The target was a ketosteroid isomerase-like protein from Arcicella, possibly a single domain of it. Its site combined several strands, their neighbouring loops and a small part of a helix.

Target sequence: MKTLLILGTILLGTITMSQAQTDDEAKVAAAVETFRKAVVDADKATLEKILDDDLSYGHSGGSLEGKAHLIETLMNGDSDFKTMDLTEQTIKIFGNTAIVRHKLYAETNNRNVPATVKLGILLVFQKTKKEWKLIARQAVKI

The starting design was an 84-residue minibinder with three helices and a short tail: SNSDRLPTKKEKKELIKLLKKLIKKIEDDLKDPDFPKEKRKRFKKLLKIAKKVLKKVKKSGDPKEIKKLRDMFYELFNEVYDFQ

The binder's third helix lay against target residues Asn110 to Pro114, while its tail reached the target's His59 to Ser63 segment, Asp78, Ser79 and Phe81. Nothing was measured at the bench, and every structure and effect described here came from a prediction model. Each mutant was made from, and compared with, the best design so far, called the current lead.

The first mutant changed serine 1 to glutamate, tyrosine 74 to phenylalanine and phenylalanine 83 to tryptophan, and computed binding fell sharply. Ser1 had made no lasting contact. Tyr74, in the third helix, had rested on the target's Val113 and Pro114, and Phe83, in the tail, on its Asp78, Asn110 and Arg111. The larger indole may have fitted poorly, but no reliable complex emerged to separate the edits.

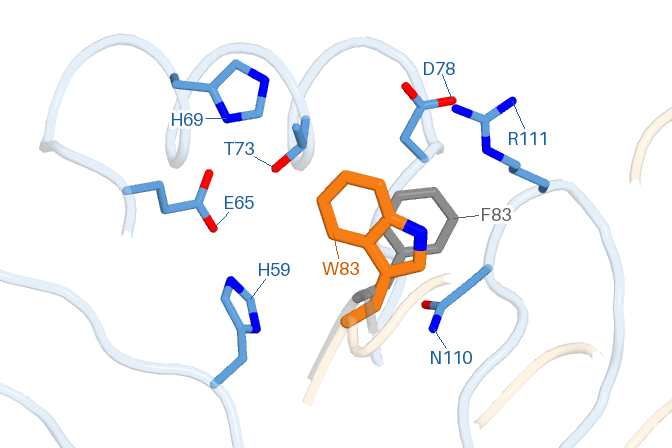
Phenylalanine 83 to tryptophan near target Asp78, Asn110 and Arg111, with the old side chain gray, the new one orange and target residues blue. The close-ups each come from a single predicted structure, whose polar contacts are dashed; the text follows the consensus of the predictions, so the two can differ.

Changing glutamate 79, tyrosine 81 and aspartate 82 to alanine gave a mutant far inferior by the score, with no dependable binding mode. Glu79 had only grazed the target's Lys141, but Tyr81, ending the third helix, had lain against its Arg111. Asp82, in the tail, had hydrogen-bonded to the target's Gly61, Gly62 and Ser63 backbone and to the Ser63 side chain. Consecutive backbone NH groups can cradle a carboxylate, an interaction alanine cannot supply.

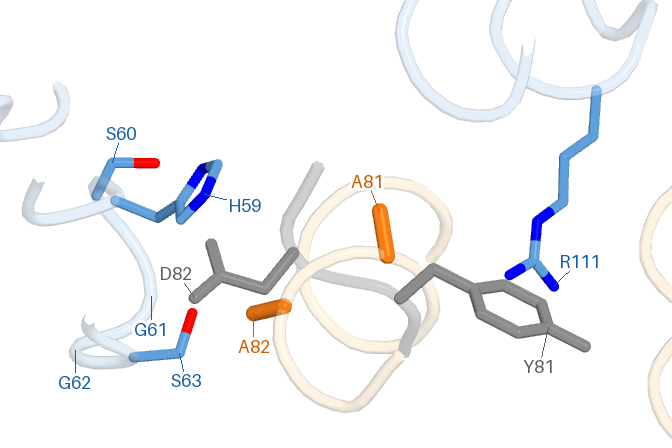
Aspartate 82 to alanine and tyrosine 81 to alanine, with target His59 to Ser63 and Arg111.

Three edits in the third helix, phenylalanine 73 to arginine, phenylalanine 77 to tyrosine and asparagine 78 to serine, sent computed binding far down. The model could not place this mutant with confidence. Phe73 had brushed the target's Val113, Phe77 had covered Asn110, Arg111 and Val113, and Asn78 had hydrogen-bonded to Asn110. Adding polar groups near the valine may have spoiled a hydrophobic patch.

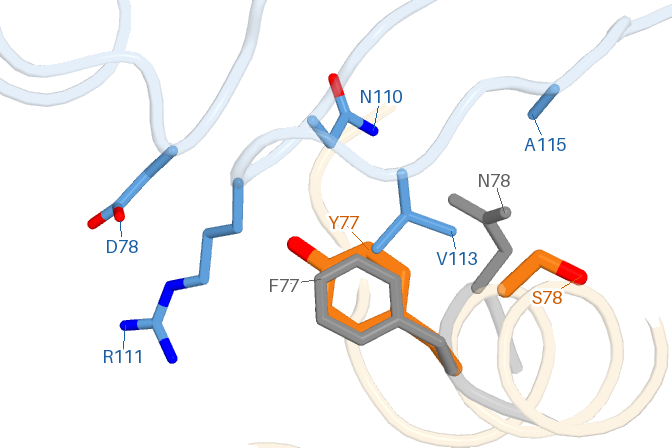
Phenylalanine 77 to tyrosine and asparagine 78 to serine, near target Asn110, Arg111 and Val113.

Phenylalanine 43 to methionine with tyrosine 74 to leucine was superior by the score and became the current lead. Position 43, in the second helix, stayed off the target, and Leu74 merely skimmed the target's Val113, Pro114 and Ala115. Binder Leu18 gained packing on Val113, and Gln84 on target Val117. However, binder Phe77 left Arg111, and Gln84 left target Ser79 and Thr108. This mixed exchange did not clearly explain the gain.

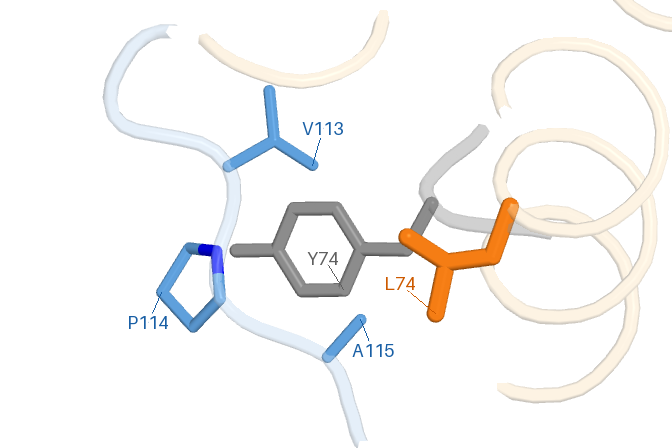
Tyrosine 74 to leucine beside target Val113, Pro114 and Ala115.

Computed binding went up with lysine 25 to alanine, leucine 74 to tyrosine and glutamine 84 to threonine, and all three were carried forward. Tyr74 recovered its packing on the target's Val113 and Pro114. The terminal Thr84 kept backbone hydrogen bonds to target His59 and Arg137 and packing on Phe81, but gave up Val117 and Asn110. In the binder's first helix, Ala25 lightly touched target Arg111, and Asp29 formed a salt bridge with it. Removing a nearby lysine plausibly made the arginine easier to approach. Binder Phe77 also returned to Arg111 from Asn110, and Leu18 moved from Val113 to target Asn112.

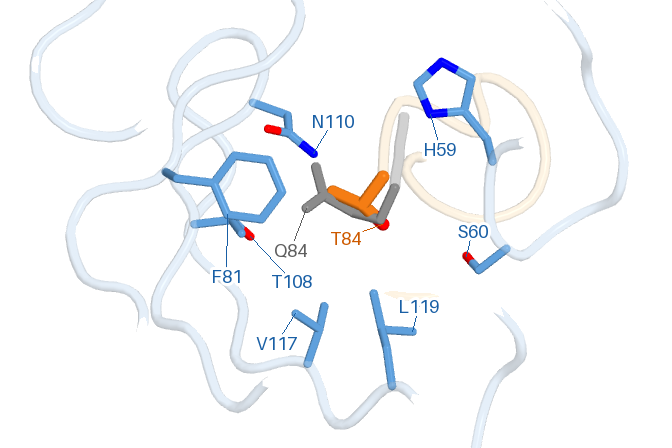
Glutamine 84 to threonine among target His59, Phe81, Asn110 and Val117.

A mutant combining tyrosine 74 to leucine, phenylalanine 83 to leucine and threonine 84 to lysine was much inferior by the score and had no trustworthy pose. Leu74 had been tolerated before, so suspicion fell on the tail. There the edits removed a ring packed against the target's Asp78, Ser79, Asn110 and Arg111, and put a long cation where threonine had met its Phe81.

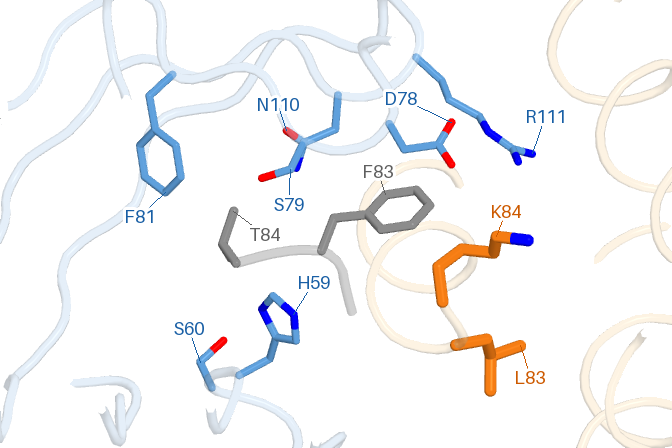
Threonine 84 to lysine and phenylalanine 83 to leucine, overlaid on the earlier pose near target Ser79, Phe81 and Asn110.

With alanine 25 to valine, lysine 39 to methionine and phenylalanine 83 to methionine, computed binding went down. Val25 pressed more closely on the target's Arg111, and position 39, in the second helix, lost its faint contact with Ser63. Met83 held on to target Asp78 and Ser79 but traded Asn110 and Arg111 for His59 and Thr73. A flexible chain perhaps bridged the two target loops less well than a ring, despite a new hydrogen bond from binder Thr84 to target Ser60.

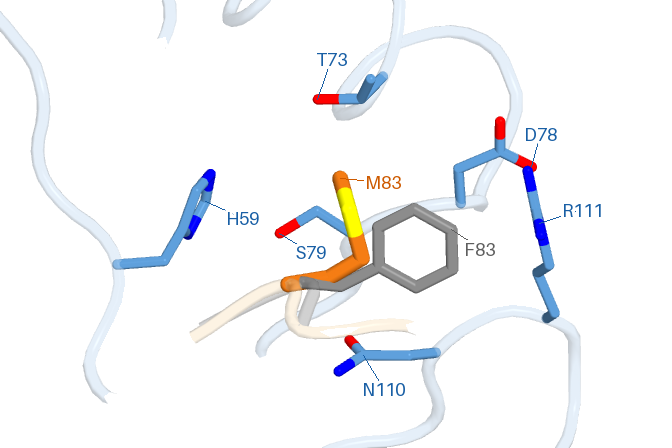
Phenylalanine 83 to methionine with target His59, Thr73, Asp78, Ser79, Asn110 and Arg111.

Aspartate 32 to asparagine, lysine 58 to glutamate and lysine 68 to glutamate together proved superior by the score and entered the current lead. These positions, in a loop, the second helix and the third helix respectively, had no steady contact with the target before or after. The binder's net charge became less positive, which might have mattered, but the contacts offered no explanation.

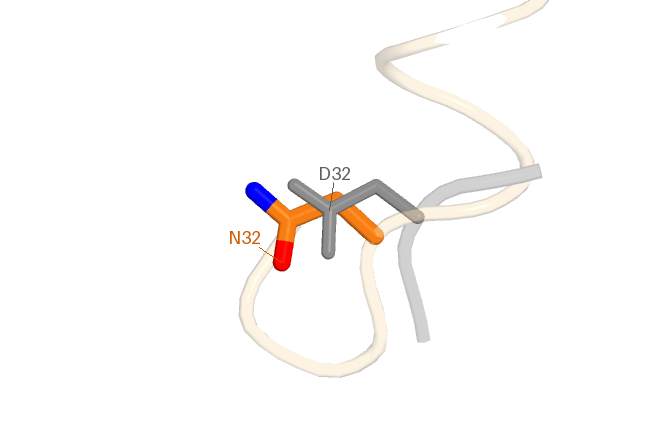
Aspartate 32 to asparagine, with no target residue close enough to draw.

Phenylalanine 77 to leucine, aspartate 82 to glycine and phenylalanine 83 to leucine lowered computed binding greatly, leaving the complex uncertain. The edits removed both the carboxylate held by the target's Gly61 to Ser63 and two rings that had flanked its Arg111. Glycine probably loosened the tail as well.

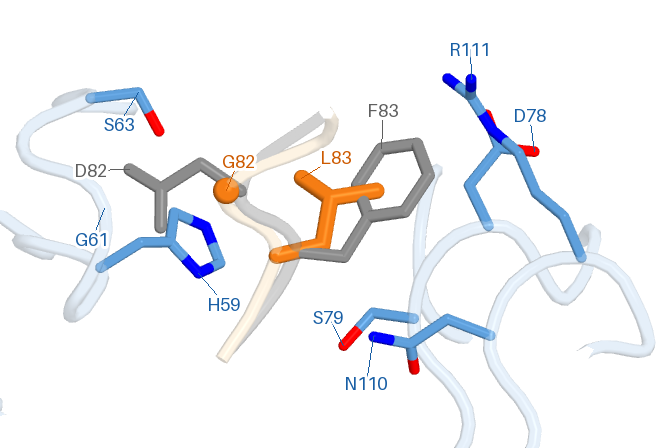
Phenylalanine 83 to leucine and aspartate 82 to glycine, near target Gly61, Ser63, Ser79 and Arg111.

The single edit phenylalanine 83 to aspartate was inferior by the score. Asp83 abandoned the ring's place between the target's Asp78 and Arg111 and took over hydrogen bonding to Gly61, Gly62 and Ser63. Binder Asp82 lost Gly61 and paired with target Lys141, Asn78 bonded to the backbone of target Pro114, and Tyr81 lost its hydrogen bond to Arg111. The shift suggested that the glycine segment attracted a carboxylate, while the phenyl ring helped hold the tail in register.

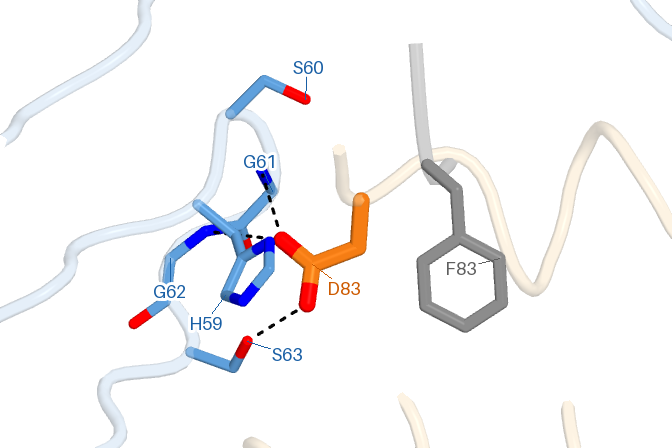
Phenylalanine 83 to aspartate, with the old binder overlaid on the new pose beside target His59 to Ser63.

Alanine 25 to glycine, also made alone, raised computed binding and was kept. Both residues only just reached the target's Arg111, so the contacts did not account for the change. Glycine usually destabilizes a helix, but here losing a methyl group may have given the arginine more room.

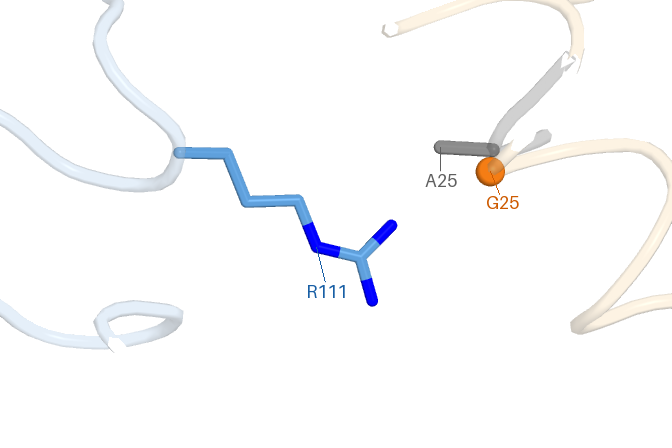
Alanine 25 to glycine next to target Arg111.

The mutant with phenylalanine 73 to leucine, tyrosine 81 to phenylalanine and threonine 84 to phenylalanine was markedly inferior by the score. Position 73 made no steady contact either way. The binder's Phe81 still packed on target Arg111 but, lacking a hydroxyl, no longer hydrogen-bonded to it. Phe84 left the target's Phe81 for Thr108, Val117 and Leu119 and added a backbone bond to Ser60, while binder Phe83 came away from target Ser79. The new hydrophobic packing may have come at the cost of displacing the tail.

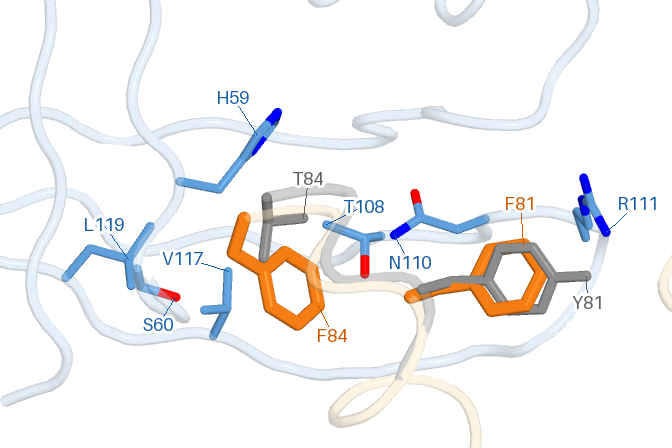
Threonine 84 to phenylalanine and tyrosine 81 to phenylalanine, with target Thr108, Arg111, Val117 and Leu119.

Computed binding dropped steeply after tyrosine 74 to valine, aspartate 82 to histidine and phenylalanine 83 to asparagine. No convincing complex was found. Valine offered less surface to the target's Val113 and Pro114, histidine lacked the charge that suited Gly61 to Ser63, and asparagine replaced the ring beside Asp78, Ser79 and Asn110. Any of these could have contributed.

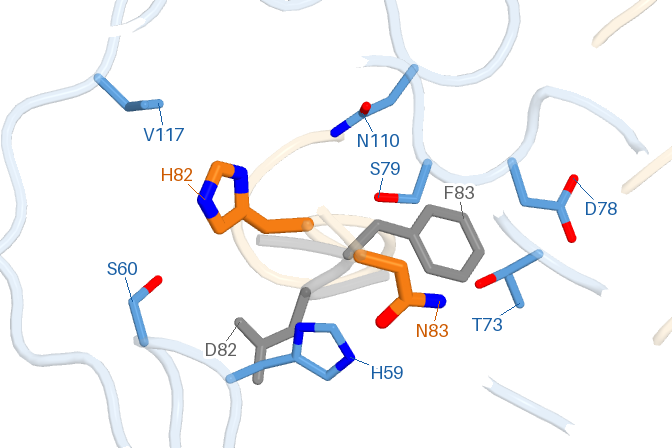
Aspartate 82 to histidine and phenylalanine 83 to asparagine, overlaid on the earlier pose near target His59, Asp78, Ser79 and Asn110.

Glycine 25 to phenylalanine, tyrosine 74 to methionine and threonine 84 to valine made a design far inferior by the score. Phe25 packed on the target's Arg111, Met74 kept Val113 but lost Pro114, and binder Leu18 left target Asn112. Val84 preserved the threonine's contacts and added target Leu119. As with valine earlier, bulk at position 25 accompanied a loss, which hinted at crowding around the arginine without proving it.

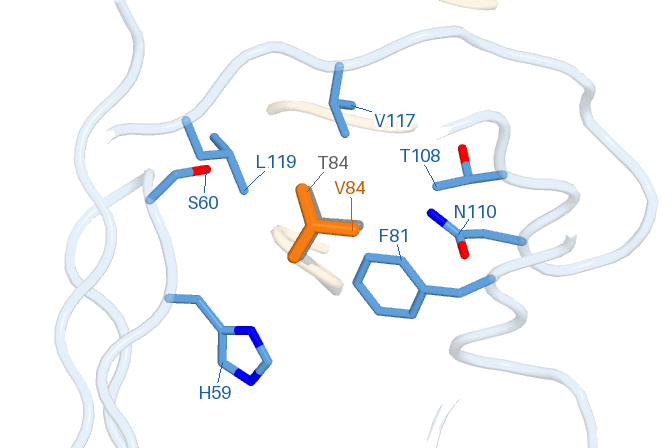
Threonine 84 to valine near target His59, Phe81 and Leu119.

Isoleucine 26 to valine, aspartate 29 to methionine and aspartate 82 to valine brought a large fall in computed binding and no reliable pose. Ile26, in the first helix, had scarcely touched the target's Arg111. The other edits removed carboxylates from both Arg111 and the Gly61 to Ser63 segment, and nonpolar side chains could replace neither the salt bridge nor the hydrogen bonds.

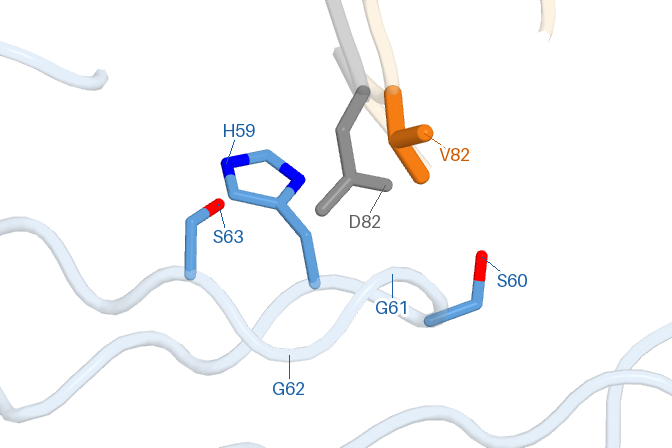
Aspartate 82 to valine against target His59 to Ser63.

For lysine 39 to arginine, asparagine 78 to methionine and aspartate 82 to phenylalanine, computed binding went down heavily. Arg39 only grazed the target's Ser63, where lysine had hydrogen-bonded. Met78 packed on target Ala115 and binder Leu22 on Arg111, while binder Phe83 lost Asn110. Phe82 retained packing on target His59 but none of the aspartate's hydrogen bonds, the likeliest source of the loss.

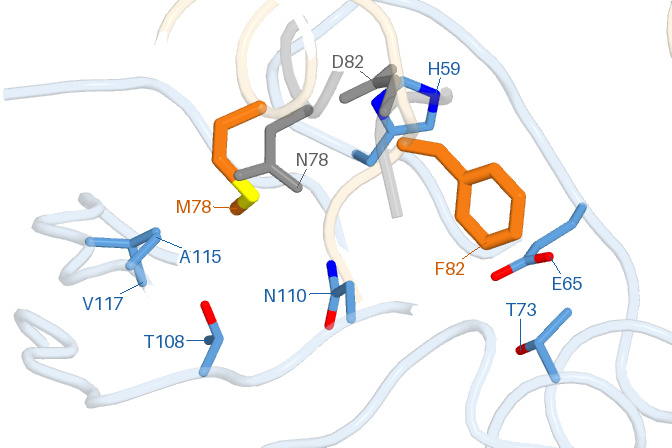
Aspartate 82 to phenylalanine and asparagine 78 to methionine, with target His59, Asn110 and Ala115.

Aspartate 29 to glutamate, on its own, was greatly inferior by the score. The salt bridge to the target's Arg111 persisted, and binder Thr84 even gained a hydrogen bond to target Ser60, so the contacts left the drop unexplained. The extra methylene may have made the ion pair less well aligned.

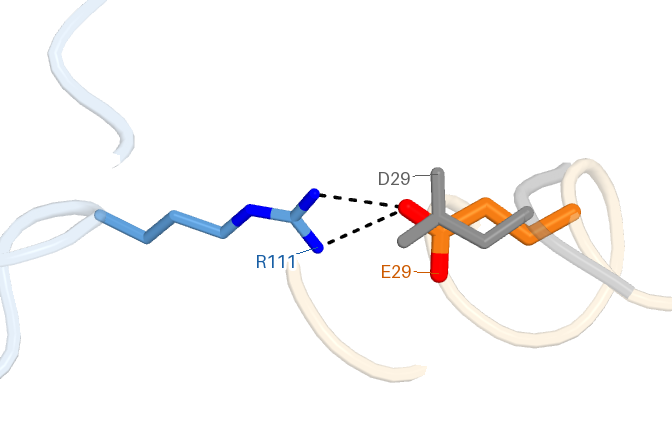
Aspartate 29 to glutamate facing target Arg111.

The best design overall was the glycine 25 mutant, which also carried Asn32, Met43, Glu58, Glu68 and Thr84. It was far superior to the start by the score, and its interface was predicted with confidence.

Final sequence: SNSDRLPTKKEKKELIKLLKKLIKGIEDDLKNPDFPKEKRKRMKKLLKIAKKVLKKVEKSGDPKEIKELRDMFYELFNEVYDFT

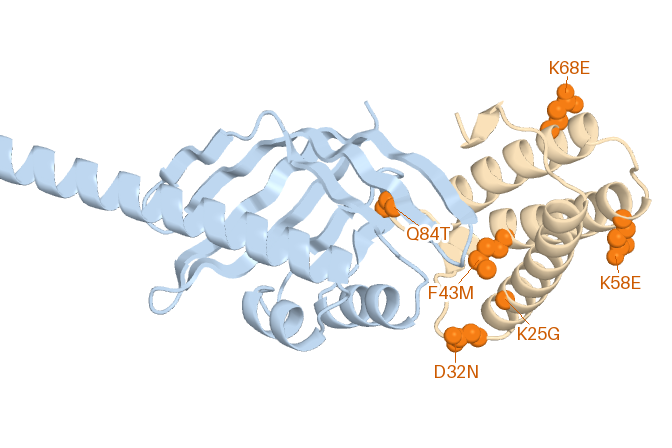
The final complex, with the target pale blue, the binder pale orange and side chains that differ from the start as orange spheres.

The predictions favored a binder anchored by its tail. Aspartate at 82 served the target's Gly61 to Ser63 segment, with binder Lys39 assisting at Ser63. Every mutant that replaced this aspartate was far inferior, though always with other edits. Phenylalanine was preferred at 83, against target Asp78, Ser79 and Asn110. A compact threonine suited 84, its backbone bonded to target His59 and Arg137.

Around the target's Arg111, the model favored aspartate at 29, tyrosine at 81, phenylalanine at 77 and glycine at 25. Binder Tyr74, Phe77 and Leu22 covered the hydrophobic patch at target Val113 and Pro114, with Leu18 on nearby Asn112, although leucine at 74 was tolerated in one lead. The predictions argued against lengthening Asp29 or putting an acid at 83 and, less directly, against losing the carboxylate at 82 or adding bulk at 25 and 84.